# A helical minibinder against a phage tail protein

## The starting design

The starting design was a 94-residue minibinder that lay against a largely helical surface of a phage tail protein from Pseudomonadota, possibly a single domain of that protein. All structures and binding outcomes described here came from computational prediction, and none was measured.

Target sequence: MKVEKRTIDALADSLAFHAYHFPGTTCTVAIAVMPDGFVAGTGKSACIDPAQFNSDTGYDIAVENARTDAVNRLWEMEGYRLKQAAKQNTL

Starting binder sequence: SLEEEAERLIDVLKRTLRGLERARERMTGEDAFLIERMIYQVEDRIERLEAALEAFKERPTSSSEAILGNQVAMAIDLLSKNRGFLERVILKYQ

The binder's helix 2 ran from the target's Lys83, past Trp75, to a charged patch at Glu64 and Arg67. Helix 3 lay alongside, meeting the target between Thr57 and Thr68, while helix 1 only approached the edge. Each mutant was compared with the parent sequence, meaning the best design up to that point.

## Along helix 2

The first mutant had asparagine in place of the binder's Arg45, which formed a salt bridge with the target's Glu64 and a hydrogen bond to Thr68, while lying near the like-charged Arg67. It scored far below the parent sequence. Asn45 made no stable contact, the binder's Gln71 lost its hydrogen bond to the target's Glu64, and the binder's Asp44 now sat close to that same acid. Arginine's reach and positive charge probably held this polar network together.

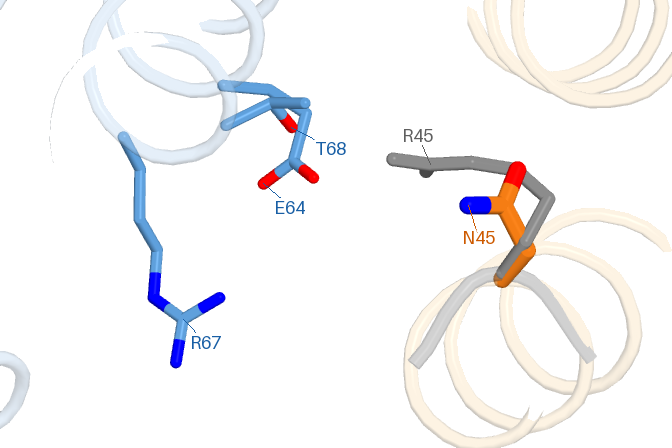
Asparagine in place of the binder's Arg45, near the target's Glu64, Arg67 and Thr68, with the old side chain gray, the new one orange and target residues blue. Only one of the repeated predictions is pictured each time, with dashes for its possible hydrogen bonds; the description keeps to bonds found in a majority of the models.

Next came valine in place of the binder's Tyr40, which packed against the target's Lys5, Ile8, Asp9, Val71 and Trp75 and hydrogen-bonded to Asp9. The predicted loss was large. The binder could not be placed with confidence, so no new contacts could be read, but a short, branched side chain presumably could not fill the ring's space.

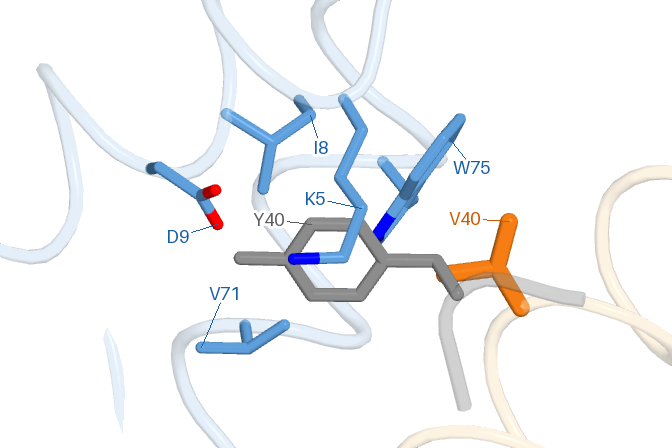
Valine in place of the binder's Tyr40, with the target's Lys5, Ile8, Asp9, Val71 and Trp75.

Glutamine in place of the binder's Glu30 neutralized the partner of the target's Lys83 in a salt bridge. The score hardly moved, and the mutation was left out. Gln30 had no lasting contact with the target, which suggested that the pair added little, as is common where water competes for charges at an interface's rim.

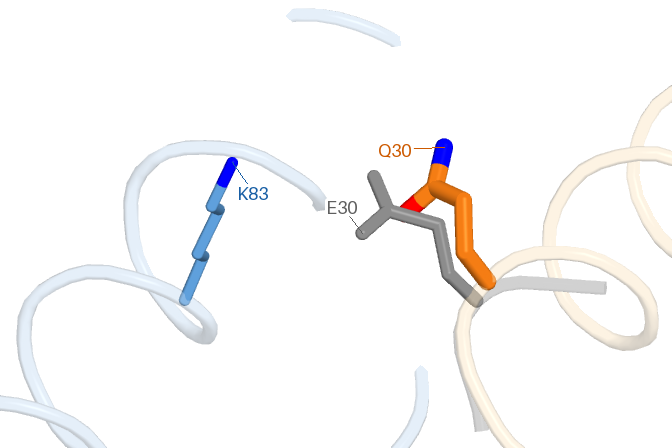
Glutamine in place of the binder's Glu30, beside the target's Lys83.

## Where helices 2 and 3 met the target

On helix 3, leucine was put in place of the binder's Ser63, a hydrogen-bond partner of the target's Thr57. This mutant was predicted to bind far more weakly. Leucine packed against Thr57 without the hydrogen bond, and some distance away the binder's Tyr40 stopped packing against the target's Asp9. The lost hydroxyl may have mattered, or the added bulk may have shifted the binder.

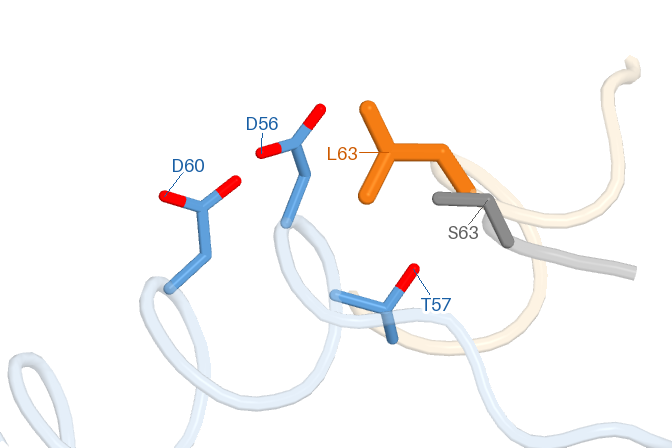
Leucine in place of the binder's Ser63, near the target's Asp56, Thr57 and Asp60.

The binder's Arg48 formed a salt bridge with the target's Glu64 and rested against Arg67 despite their shared charge. With glutamate in place of Arg48, the design was predicted to bind worse. Glu48 lay against the target's Glu64, and the binder's Asp44 also came near it. Repulsion within this cluster of acids was the likely cost.

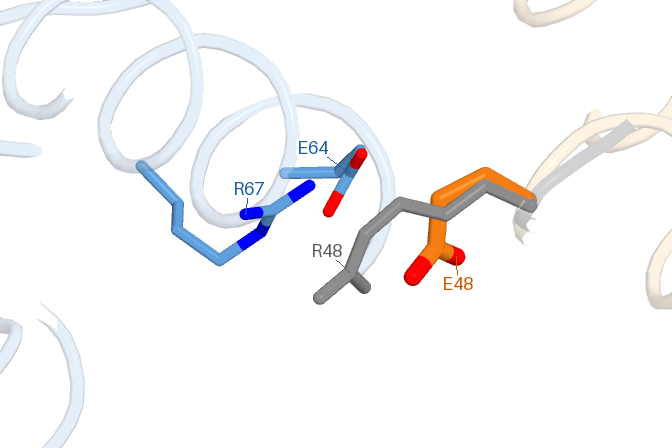
Glutamate in place of the binder's Arg48, with the target's Glu64 and Arg67.

Phenylalanine in place of the binder's Tyr40 kept the ring that lay among the target's Ile8, Val71 and Trp75 and removed the hydroxyl that bonded to Asp9. The mutant scored far below the parent sequence. Phe40 retained the other packing but lost all contact with Asp9. Elsewhere, the binder's Glu30 packed against the target's Lys83, and the binder's Asp44 neared the target's Glu64. The ring alone was apparently not enough without its polar anchor.

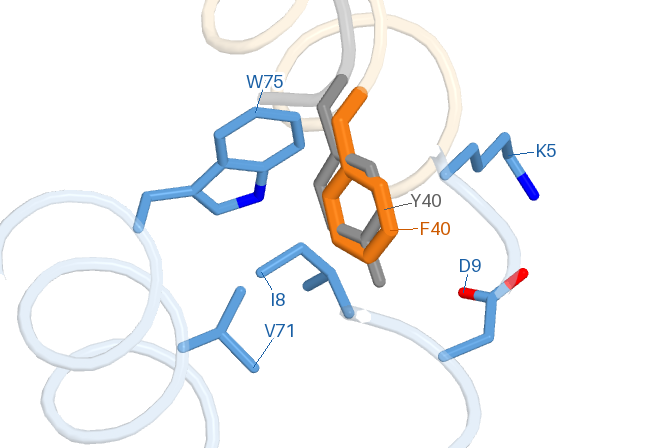
Phenylalanine in place of the binder's Tyr40, among the target's Lys5, Ile8, Asp9, Val71 and Trp75.

Another mutant carried tyrosine in place of the binder's Met74, which packed against the target's Glu64 and Thr68. A large predicted loss followed. Tyr74 still touched Thr68, but traded Glu64 for packing and a hydrogen bond with the target's Asn65. The new bond did not compensate, perhaps because the rigid ring was too bulky for the gap between the helices.

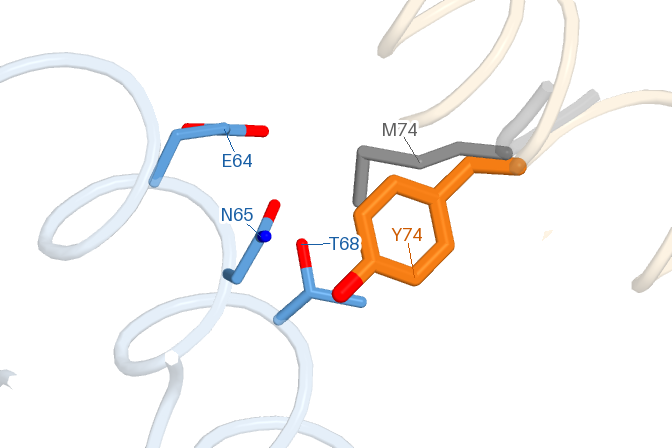
Tyrosine in place of the binder's Met74, facing the target's Glu64, Asn65 and Thr68.

## The Trp75 flank and the helix 3 face

Lysine in place of the binder's Arg37 changed a residue that packed against the target's Trp75. The mutant was predicted to bind more tightly and became the parent sequence. Lys37 kept that packing and added a hydrogen bond to the target's Asn72 and a salt bridge with Glu76. Its compact amino group seemed to fit between these polar partners better than arginine's broad guanidinium, although the charge was the same.

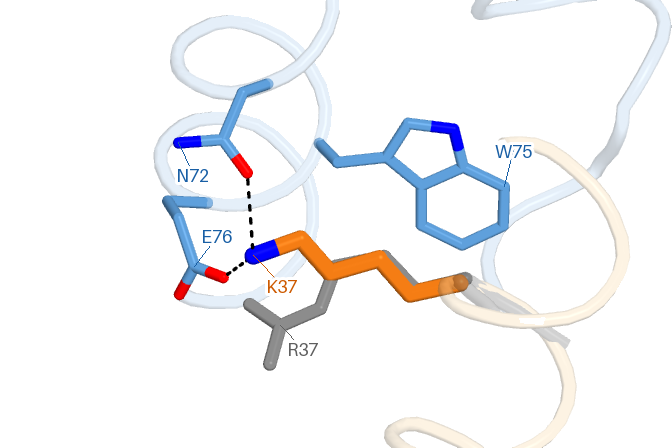
Lysine in place of the binder's Arg37, with the target's Asn72, Trp75 and Glu76.

The binder's Ser62 only grazed the target's Gln52. Glutamine in place of Ser62 left predicted binding about level and was not kept. The longer side chain did reach Gln52 with a hydrogen bond, but a peripheral bond between flexible side chains probably offered little over bonding to water.

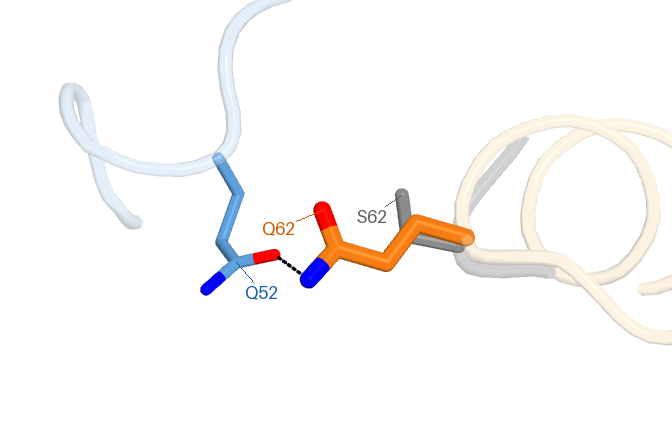
Glutamine in place of the binder's Ser62, beside the target's Gln52.

Leucine was then tried in place of the binder's Met74, the residue resting on the target's Glu64 and Thr68. It scored above the parent sequence and was carried forward along with Lys37. Leu74 only brushed the target's Glu64, Asn65 and Thr68, so added contact did not explain the predicted gain. Given the tyrosine result, a compact, helix-favoring side chain may simply have let the surfaces settle together.

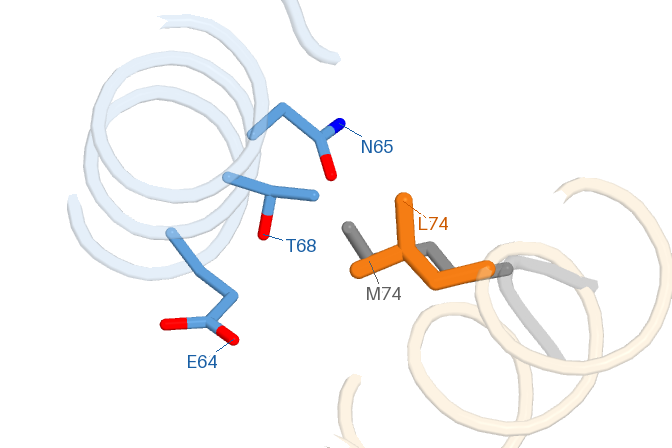
Leucine in place of the binder's Met74, facing the target's Glu64, Asn65 and Thr68.

## The middle of helix 2 and the start of helix 1

Glutamate in place of the binder's Tyr40 put an acid where the ring had spanned the target's Lys5, Ile8, Asp9, Val71 and Trp75. The design was predicted to bind far worse. Glu40 formed a salt bridge with Lys5 and still packed against it and Trp75, but no longer met Ile8, Asp9 or Val71. The binder's Glu36 also left the target's Trp75, and its Lys37 lost the bond to Asn72. A charge pair seemed a poor substitute for filling this partly hydrophobic pocket.

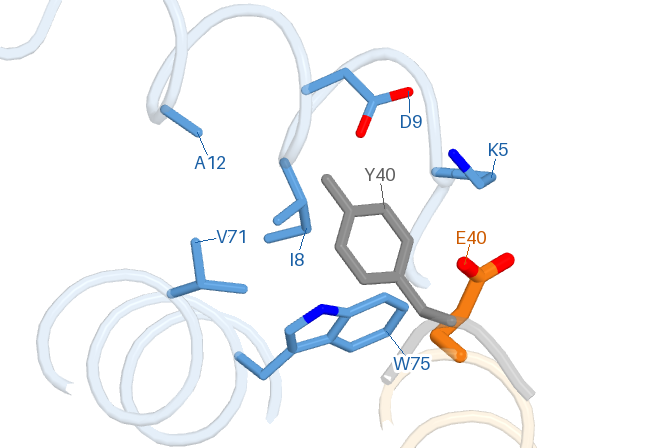
Glutamate in place of the binder's Tyr40, with the target's Lys5, Ile8, Asp9, Val71 and Trp75.

On helix 1, alanine went in place of the binder's Glu3, which had no persistent contact with the target. The mutant scored about even with the parent sequence, which was retained. Ala3 made no contact either, as expected away from the interface.

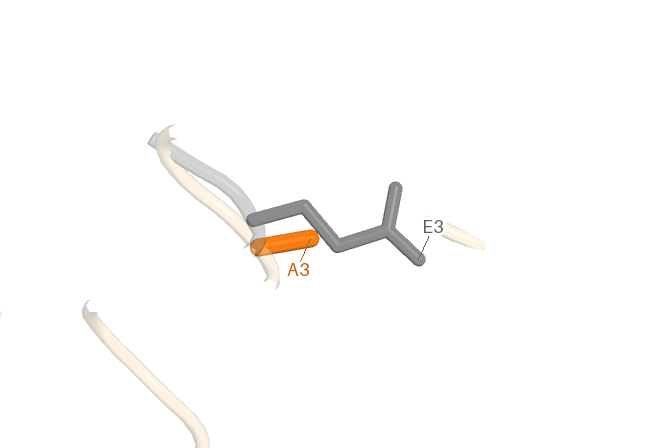
Alanine in place of the binder's Glu3, with no target residue close enough to be drawn.

Methionine in place of the binder's Gln41 replaced an amide that hydrogen-bonded to the target's Asn72. There was no clear predicted gain or loss, and glutamine stayed. Met41 packed against Asn72 instead, suggesting that the bond was dispensable or that packing made up for it.

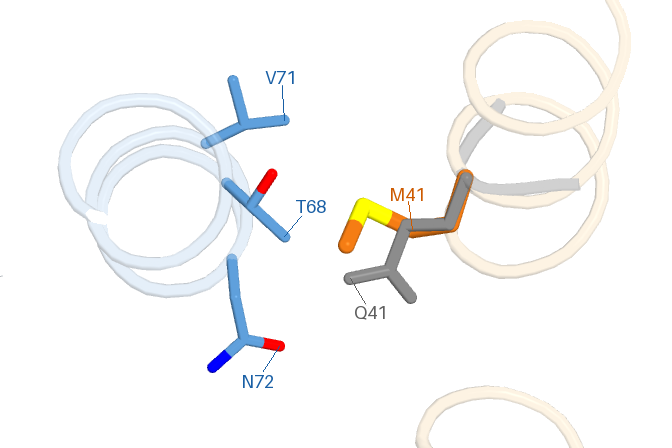
Methionine in place of the binder's Gln41, near the target's Thr68, Val71 and Asn72.

Isoleucine in place of the binder's Tyr40 brought an aliphatic side chain to the pocket between the target's Ile8, Val71 and Trp75, where tyrosine also bonded to Asp9. It scored far below the parent sequence. Ile40 reached only the target's Lys5 and Trp75. The binder's Glu36 came off Trp75, and its Lys37 lost the links to Asn72 and Glu76. Hydrophobicity without tyrosine's length and hydroxyl appeared insufficient, and the neighbors suffered too.

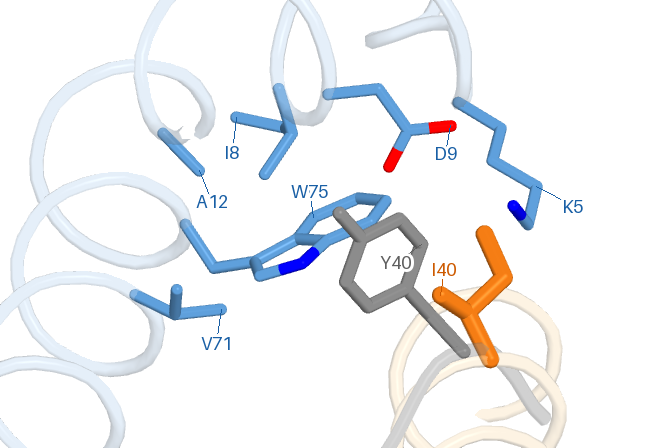
Isoleucine in place of the binder's Tyr40, with the target's Lys5, Ile8, Asp9, Val71 and Trp75.

With aspartate in place of the binder's Tyr40, a short acid replaced the ring and hydroxyl that met the target's Lys5, Ile8, Asp9, Val71 and Trp75. Predicted binding was far weaker. Asp40 formed a salt bridge with Lys5 and both packed against and hydrogen-bonded to Trp75, while the binder's Arg24 moved away from the like-charged Lys2 of the target. These changes were probably outweighed by leaving Ile8 and Val71 uncovered and setting a negative charge beside Asp9.

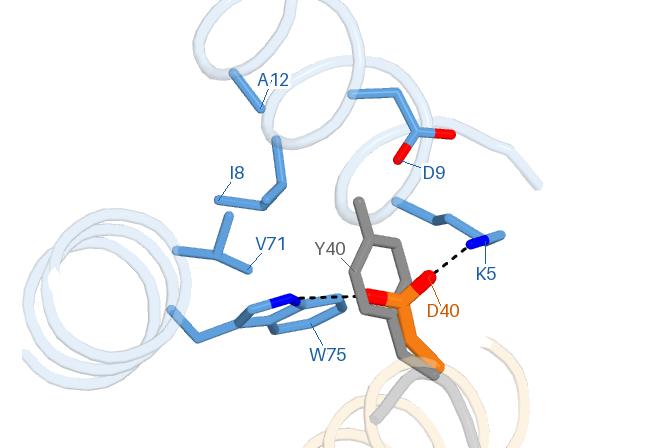
Aspartate in place of the binder's Tyr40, with the target's Lys5, Ile8, Asp9, Val71 and Trp75.

## Opposite the target's Asn72 and Glu64

Proline in place of the binder's Lys37 removed the side chain that packed on the target's Trp75 and engaged Asn72 and Glu76. This mutant scored below the parent sequence. Pro37 kept only the Trp75 packing. The binder's Phe33 lost contact with Trp75, its Gln41 lost the bond to Asn72, and its Arg24 drew away from the target's Lys2. Proline lacks a backbone amide hydrogen, so it probably distorted helix 2 as well as giving up lysine's polar contacts.

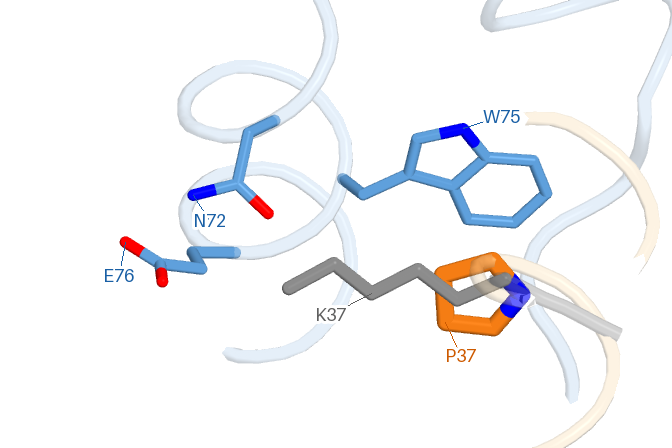
Proline in place of the binder's Lys37, with the target's Asn72, Trp75 and Glu76.

Lysine in place of the binder's Gln41 added a charge at the position that hydrogen-bonded to the target's Asn72. Predicted binding was essentially unchanged, and the mutation was not adopted. Lys41 made the same bond. Together with the methionine result, this suggested a position tolerant of long, flexible side chains.

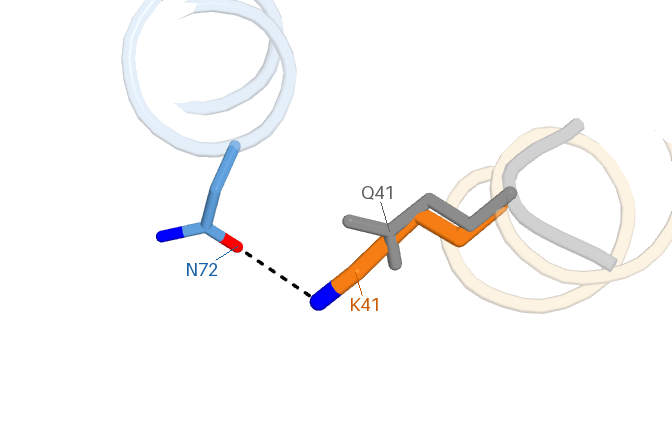
Lysine in place of the binder's Gln41, beside the target's Asn72.

Methionine in place of the binder's Arg48 removed the charge that paired with the target's Glu64 and lay against Arg67. The design scored much like the parent sequence, which again stayed. Met48 made only glancing contact with either residue. Arginine's attraction to Glu64 may have been offset by repulsion from Arg67, which would explain why a neutral residue was tolerated while glutamate, lying against Glu64, was not.

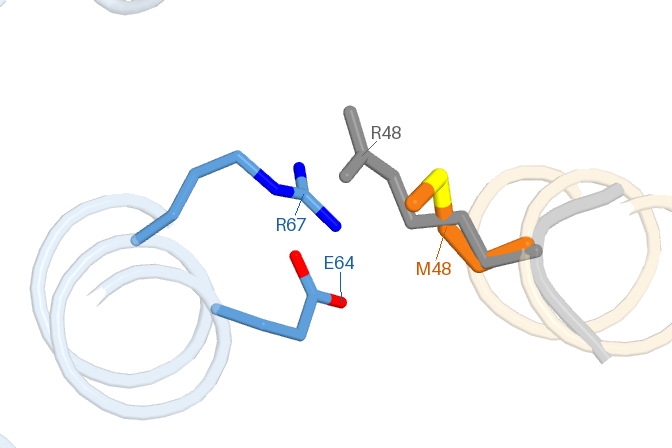
Methionine in place of the binder's Arg48, with the target's Glu64 and Arg67.

## What the target wanted from a binder

The best design carried lysine in place of Arg37 and leucine in place of Met74. It scored far above the starting design, with a confidently predicted interface.

Final binder sequence: SLEEEAERLIDVLKRTLRGLERARERMTGEDAFLIEKMIYQVEDRIERLEAALEAFKERPTSSSEAILGNQVALAIDLLSKNRGFLERVILKYQ

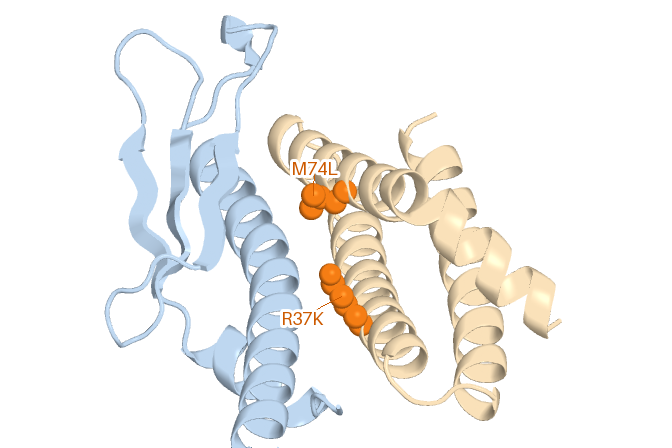
The whole final complex, with the target pale blue, the binder pale orange and the side chains that differ from the start, Lys37 and Leu74, as orange spheres.

Above all, the predictions favored tyrosine at binder position 40, with its ring among the target's Lys5, Ile8, Val71 and Trp75 and its hydroxyl on Asp9. Aliphatic residues, acids and even phenylalanine all brought large predicted losses. They also favored a long, positive side chain at binder position 45, where arginine engaged the target's Glu64 and Thr68, and a small polar one at 63, where serine bonded to Thr57, though each preference rested on a single substitution.

Lysine was preferred at binder position 37, where it lay on the target's Trp75 and reached Asn72 and Glu76, and a compact aliphatic residue, leucine, was preferred at 74. Binder positions 3, 30, 41 and 62 tolerated the changes tried, and 48 accepted a neutral side chain. The predictions argued against an extra acid facing the target's Glu64, proline within helix 2, leucine's bulk at binder position 63 and an aromatic ring at 74. A new hydrogen bond or salt bridge was most promising when, as with Lys37, it came on top of packing that was preserved.